# A nanobody at the surface of ribosylnicotinamide kinase

A tryptophan on a helix was the landmark of this site on ribosylnicotinamide kinase from Cytophagia, with nonpolar side chains and glutamate-bearing loops nearby. All structures and binding effects described here were computed estimates, which only experiments could confirm.

Target sequence: MNVDHSLQAAKLKRIAIVGPECTGKTSLATQLASICKTTWVPEYARTFLEKLGRPYVASDLIDIAKGQVNLEDSLALHAHRLLICDTNLLVIKIWSEFKYNSCHPWIIENVLSRHYDLYFLTDIDMPWEEDPQRENPEQREELFGLYKNALDNMKVKYILLSGNEEKRIEKALAAIKELQND

Starting nanobody: QVQLQESGGGLVQPGGSLRLSCAASGFTLSKYQMNWVRQAPGEGREWVSSISARKNETFYADSVKGRFTIARDNVKNTLYLLMDSLKSDDTAVYYCARQVYRGDALYGELASWGQGTQVTVSS

Here is the predicted structure of the unmutated complex.
Amino acid sequence: MNVDHSLQAAKLKRIAIVGPECTGKTSLATQLASICKTTWVPEYARTFLEKLGRPYVASDLIDIAKGQVNLEDSLALHAHRLLICDTNLLVIKIWSEFKYNSCHPWIIENVLSRHYDLYFLTDIDMPWEEDPQRENPEQREELFGLYKNALDNMKVKYILLSGNEEKRIEKALAAIKELQND
Amino acid sequence: QVQLQESGGGLVQPGGSLRLSCAASGFTLSKYQMNWVRQAPGEGREWVSSISARKNETFYADSVKGRFTIARDNVKNTLYLLMDSLKSDDTAVYYCARQVYRGDALYGELASWGQGTQVTVSS
Repeated sequence: MNVDHSLQAAKLKRIAIVGPECTGKTSLATQLASICKTTWVPEYARTFLEKLGRPYVASDLIDIAKGQVNLEDSLALHAHRLLICDTNLLVIKIWSEFKYNSCHPWIIENVLSRHYDLYFLTDIDMPWEEDPQRENPEQREELFGLYKNALDNMKVKYILLSGNEEKRIEKALAAIKELQND
Repeated sequence: QVQLQESGGGLVQPGGSLRLSCAASGFTLSKYQMNWVRQAPGEGREWVSSISARKNETFYADSVKGRFTIARDNVKNTLYLLMDSLKSDDTAVYYCARQVYRGDALYGELASWGQGTQVTVSS
């Protein structure tokens, strides 16, 4: 009855979209999921922070990280062949290190132990996206460098997505097609 | 220019009430999560209350739940903190603060602070 589930689980491909804020990660995730007719994983932090009410502190990041993993794993049970993740623990780790010069050991360990078949890194060459609560696009180049260095050091497969939304989607879809042929 | 100006503080007896006001200029107050924060002498800043931008949901620190009420008047572009059943522990300078995402910050942070208004609860 359940023998094929272990074989099907081995075929699920996980894609993580990472990069600085306001570089179009969520728009990319939702469009790719629609085109590929599969599930996408939203950023858990938004729901967590809306319920928290108070300003977050460094110790909240571990709860956000655990919530993100739980959300991703729950949605993976319903994904067919492909799971598209708008963020993962790398985003939280980089932010923890950038903001607080520290990161909880659980986050560090799980960034290394969780497997993703492909990362998309969103470039900072898109115009600043208007957000009613966000004022100035600062630190994008520094954060972008942190992402690129982290992906290089992890020795994971990643593809830089540059250009307008249409070009990014086209490049991402081509990479997904190649990934699924493996 | 974003500006916030608090008023309405003063000296009050334990059990008394005060209403603090925070007049906002340079931005539309209802588009942001707004916060009250207080600082007692020699202590760090303590978050007191928030009101969300979208759903007007209100949040309170445990130390003030049931005694304080945050409110917003969008016509006057003014934030309020209604304080009842005041205790000596409520003595502090009270600030209003706008919550924003500064640049590429991953999560919102408090920015754009007022000058503060003193609340003193004498016993």

Numbering ran sequentially along each chain rather than by an antibody scheme. Residues belonged to the binder unless marked as the target's. Each round mutated the running best and was compared with it.

## Contacts across the three CDRs

Round 1 combined Y to S at position 32 in CDR1 with V to H at position 100 in CDR3. In a word, the prediction was worse. Y32 had hydrogen-bonded to the backbone of target P132 and leaned on target Q133, while V100 had rested against target E135. The variant had no reliable pose, so neither mutation could be singled out.

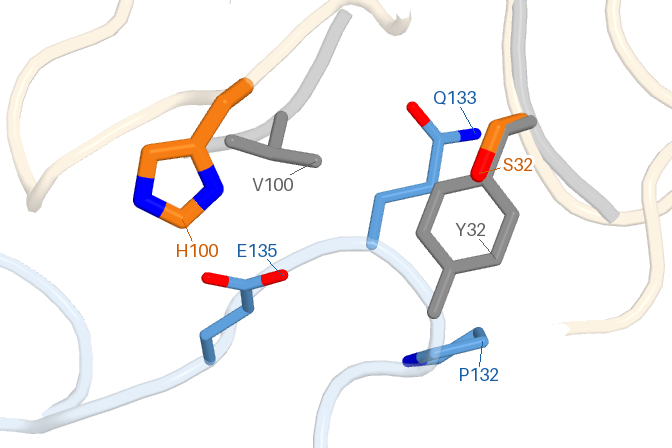
Y to S at 32 and V to H at 100, overlaid on the earlier pose, with old side chains gray, new ones orange and target P132, Q133 and E135 blue. In every panel, a dashed line is a polar contact in that particular model; the text counts only contacts that most of the models share.

Round 2 changed A to F at position 105 and E to D at position 109. Our model suggested that the pair hindered recognition. A105 had touched target W95, and E109 had formed a salt bridge with target K99. No dependable structure emerged, but the ring may have been too bulky or the aspartate too short.

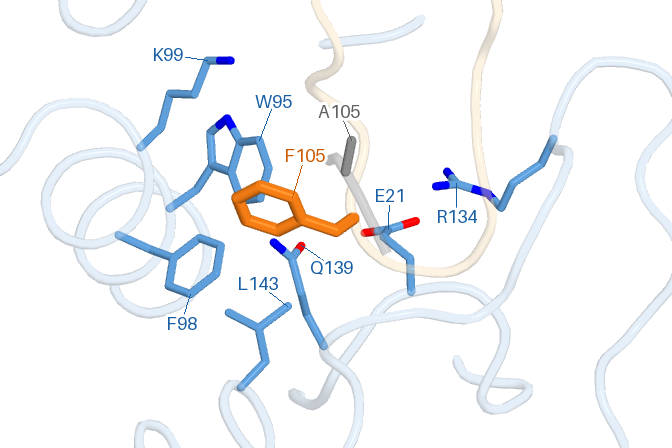
A to F at 105, overlaid on the earlier pose near target E21, W95 and R134.

With S to Y at position 50 and A to L at position 105, the round 3 nanobody was predicted to bind less readily. S50 in CDR2 had hydrogen-bonded to the backbone of target G53. Both mutations enlarged small interface residues, so crowding was plausible, although the variant's placement was uncertain.

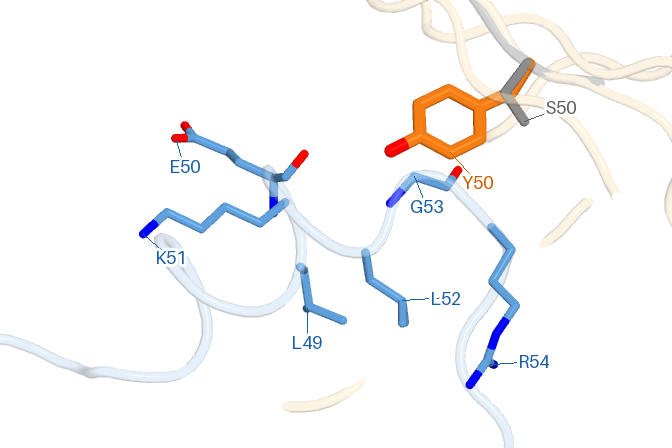
S to Y at 50, overlaid on the earlier pose near target L52, G53 and R54.

Round 4 paired F to Y at position 59 with G to D at position 103. Our calculations indicated that this disfavored complex formation. F59 had lain along target K51, L52 and G53, while G103 had only grazed target N136. Without a trustworthy pose, the cause stayed open.

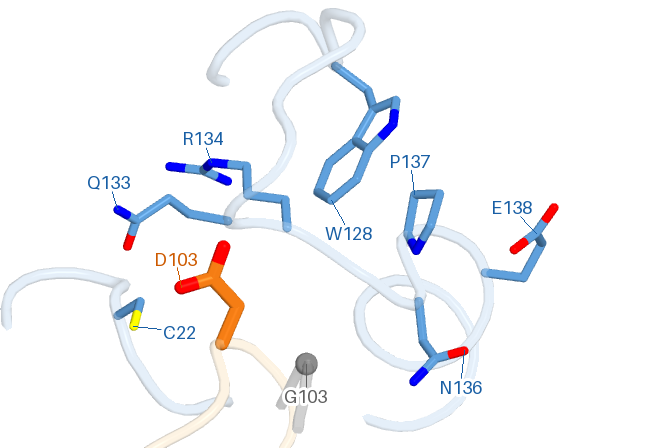
G to D at 103, with target R134, N136 and E138.

Round 5 brought G to P at position 103 and Y to M at position 107. The computed verdict was worse. Y107 had nestled among target A45, L49, Y56, L61 and W95. The variant could not be placed reliably; methionine may have filled that pocket poorly, or proline may have constrained CDR3.

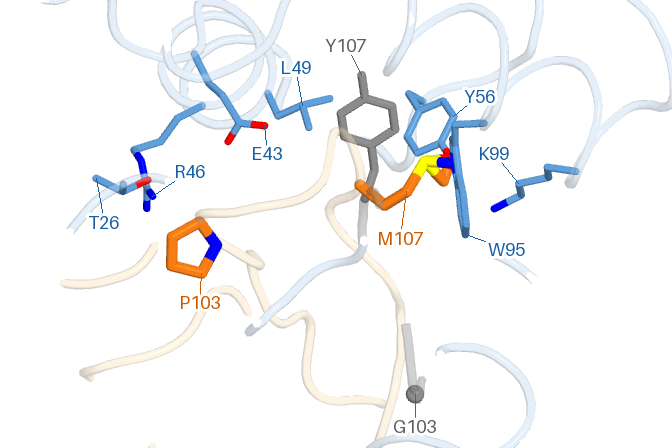
G to P at 103 and Y to M at 107, with target L49, Y56 and W95.

## CDR1 and the middle of CDR3

Round 6 changed K to S at position 31 and A to G at position 105. The model suggested greatly enhanced recognition, and both mutations entered the running best. K31 had brushed target Q133, whereas S31 sat against target P132. G105 gave up alanine's contact with target W95 and its backbone hydrogen bond to target R134, only skimming target E21 and R134. Glycine may have let the loop settle more comfortably, but the credit could not be divided.

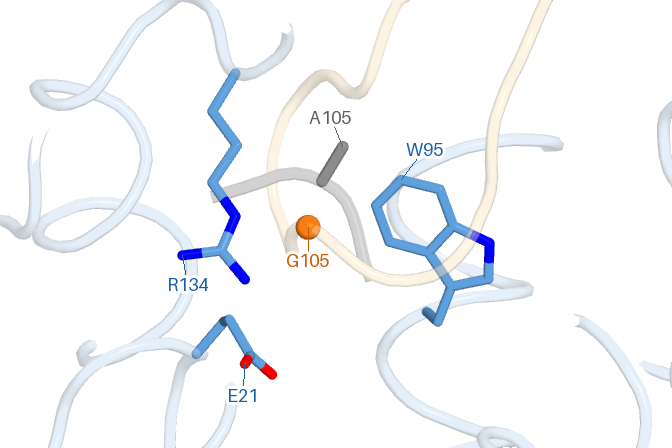
A to G at 105, with target E21, W95 and R134.

After Y to I at position 32 and E to S at position 109 in round 7, the nanobody was expected to bind far less readily. No credible pose remained. Isoleucine lacked tyrosine's ring and hydroxyl for engaging target P132, and serine could not form the salt bridge with target K99.

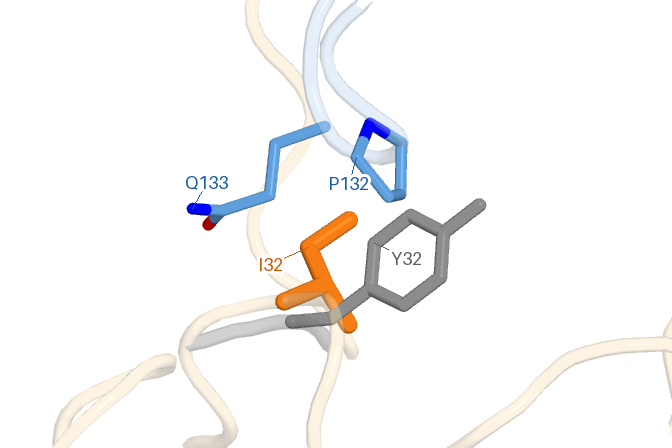
Y to I at 32, overlaid on the earlier pose near target P132 and Q133.

Round 8 changed only D to G at position 104. Calculations indicated that this favored complex formation, and it joined the running best. D104 had pressed against target W95, whereas G104 made only glancing contacts. Its neighbors gained backbone hydrogen bonds, G103 to target E21 and G105 to target E21 and R134, although G103 lost one to target Q139. Removing a negative side chain probably let the backbone approach the target's glutamate.

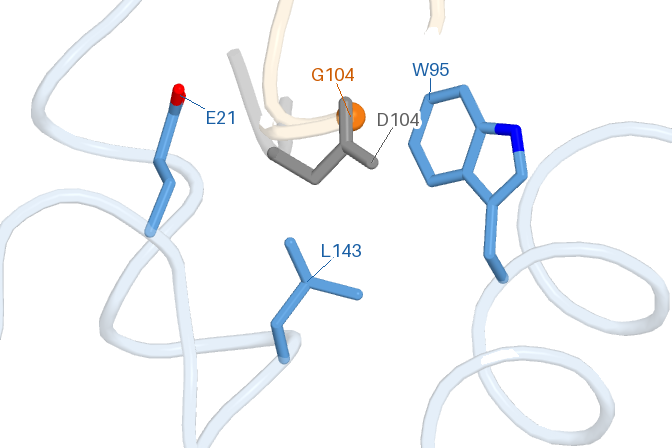
D to G at 104, with target E21, W95 and L143.

Round 9 combined G to E at position 104 with G to N at position 108. Put briefly, the prediction was far worse. In a different pose, E104 formed a salt bridge with target K25 and touched target E43, but lay near the like charge of target D86. N108 brushed target Y56, as glycine had, and also target L49. Repulsion or lost flexibility may have outweighed the new bridge.

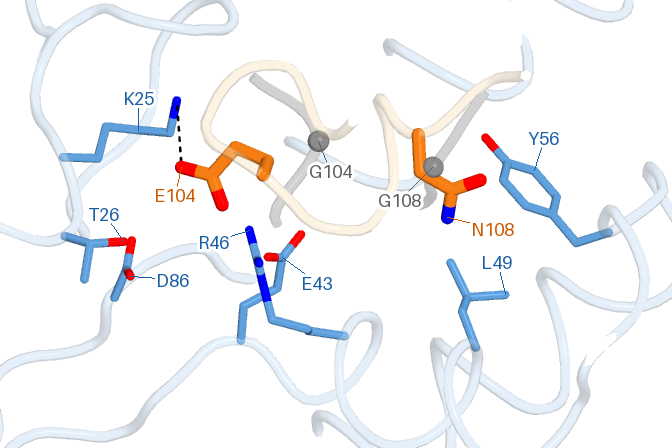
G to E at 104 and G to N at 108 near target K25, Y56 and D86, with the old binder overlaid on the new pose.

## The flanks of CDR3

Round 10 changed R to Y at position 102, which the model suggested hindered recognition. A salt bridge with target E135 gave way to contact with target N136. G103 gained a backbone bond to target E135, but both G103 and G105 lost theirs to target E21. Arginine's charge apparently helped position the loop.

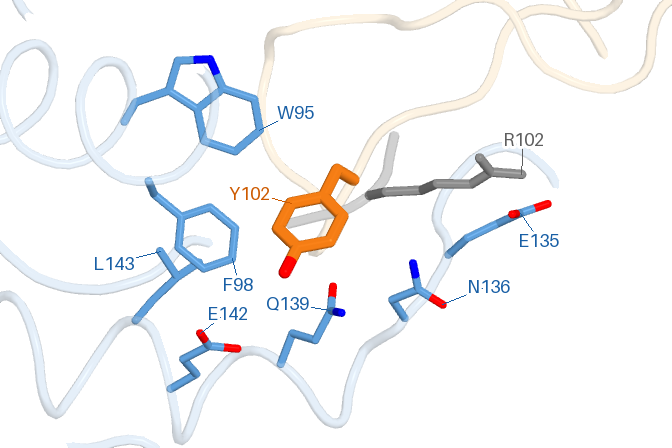
R to Y at 102, with target E135 and N136.

With Y to Q at position 101 in round 11, predicted binding became much weaker. Y101 had lain against target Q133 and R134, pairing its backbone with those of target Q133 and E135. Glutamine instead hydrogen-bonded to target E21 and R46 in a shifted pose. E109 gained a bond to target Y56, but S31 left target P132, and G103 and G105 released target E21. The new bonds seemed poor compensation.

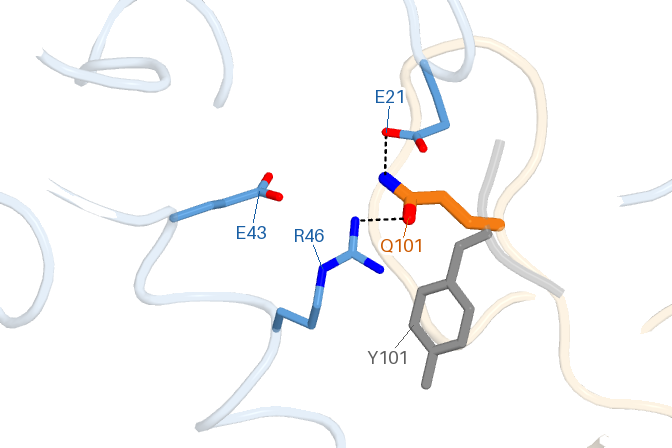
Y to Q at 101 near target E21, E43 and R46, with the old binder overlaid on the new pose.

Round 12 changed L to F at position 110. By our calculations, this strongly disfavored the complex. Leucine had rested on target P55, and phenylalanine yielded no convincing pose. Both were hydrophobic, so size or shape probably mattered here.

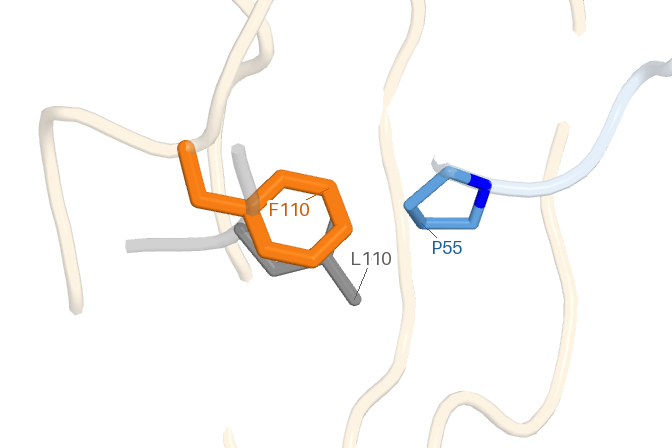
L to F at 110, with target P55.

## CDR3 and the surrounding contacts

Round 13 paired S to Y at position 31 with L to Q at position 106. The modelled result, in short, was far worse. Position 31 kept its contact with target P132, but position 106 exchanged target E43, A45 and R46 for target V91. The glycines at 103 and 105 lost their bonds to target E21 and R134, while other backbone bonds formed. A polar residue at 106 may have displaced the loop, though Y31 could also have contributed.

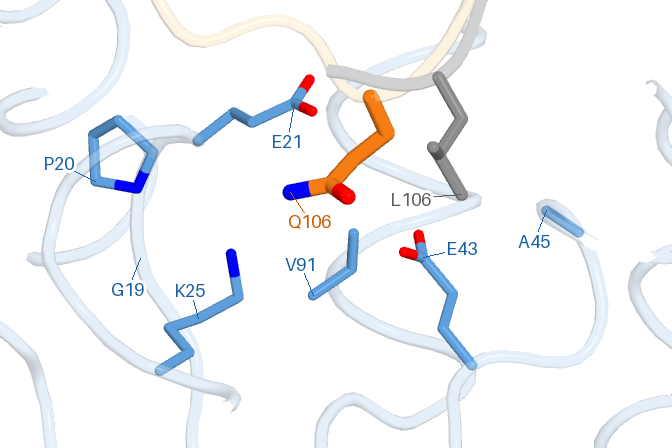
L to Q at 106, with target E43, A45 and V91.

Round 14 changed G to T at position 103. The model pointed to severely hindered recognition. Glycine's backbone had bonded to target E21, and the variant found no reliable placement. Branched threonine may have lacked the room or backbone freedom this turn required.

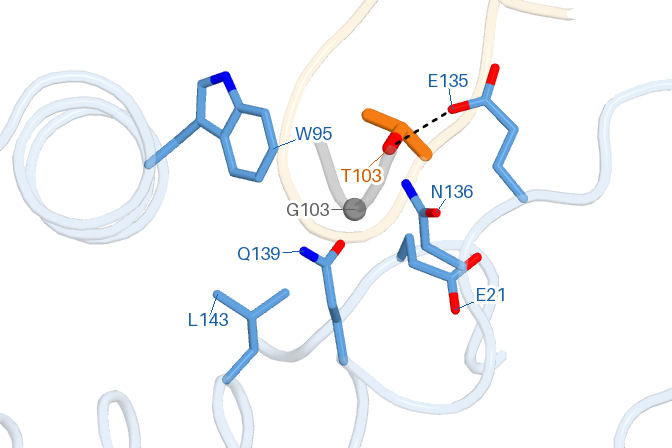
G to T at 103, with target E21, E135 and N136.

After V to G at position 100 in round 15, the nanobody was predicted to bind much less readily. Its pose was uncertain, but the mutation removed the side chain that had touched target E135 and perhaps braced the loop. Glycine's value evidently depended on its position.

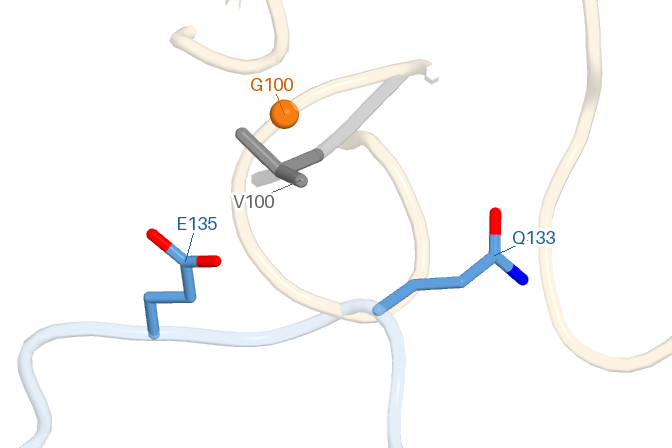
V to G at 100, overlaid on the earlier pose near target Q133 and E135.

Round 16 combined S to L at position 50 with L to H at position 110. Complex formation was calculated to be strongly disfavored. No dependable pose showed why, but L50 lacked the hydroxyl for bonding to target G53, and H110 offered target P55 a polar ring.

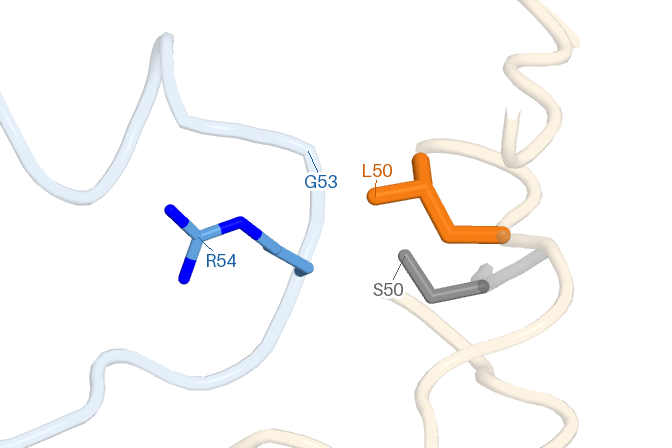
S to L at 50, with target G53 and R54.

Round 17 changed G to D at position 103 and Y to G at position 107. Summed up, the prediction was far worse. The variant could not be placed with confidence. Aspartate may have repelled target E21, while losing tyrosine presumably emptied the pocket beside target W95.

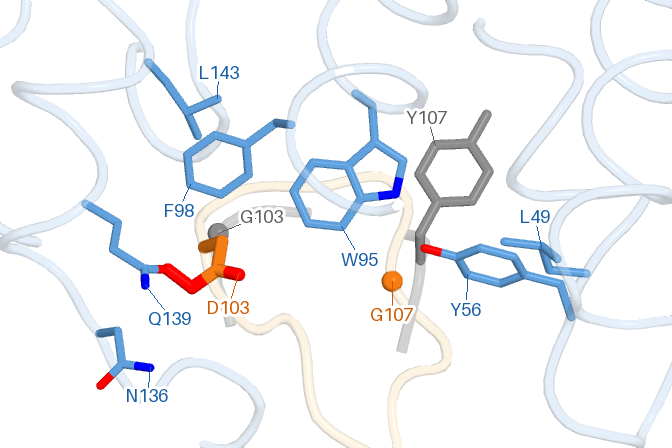
G to D at 103 and Y to G at 107, with target L49, Y56 and W95.

## The whole interface

The overall best came from round 8 and carried K to S at position 31, D to G at position 104 and A to G at position 105. It ranked far above the start, with a moderately confident predicted interface.

Final sequence: QVQLQESGGGLVQPGGSLRLSCAASGFTLSSYQMNWVRQAPGEGREWVSSISARKNETFYADSVKGRFTIARDNVKNTLYLLMDSLKSDDTAVYYCARQVYRGGGLYGELASWGQGTQVTVSS

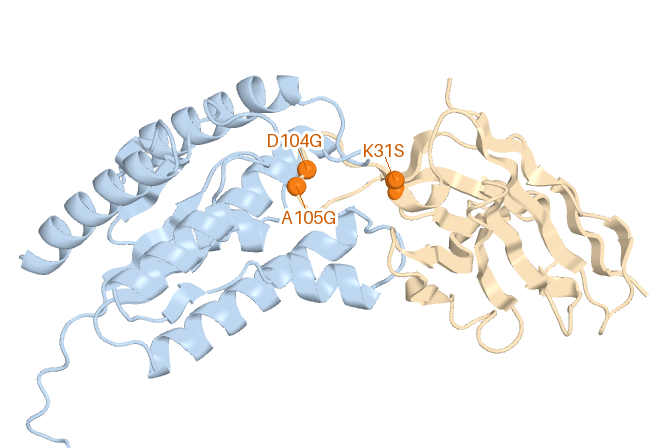
The final complex, with the target pale blue, the binder pale orange and side chains that differ from the start as orange spheres.

The predictions favored glycines at positions 103 to 105, letting the CDR3 backbone bond to target E21 and R134. Single mutations also supported valine at 100, tyrosine at 101 and positively charged arginine at 102 along the target's Q133 to E135 loop, and aliphatic leucine at 110 against target P55.

Mutations made only in pairs gave less direct support for aromatic Y32 by target P132, small polar S50 by target G53, nonpolar L106 by target A45, aromatic Y107 in the pocket beside target W95, and acidic E109 opposite target K99. Q33, W47 and R98 also made contacts but were never varied. The predictions argued against adding bulk or negative charge to the glycine turn, stripping the side chains around it, and gaining polar contacts at the cost of the pose.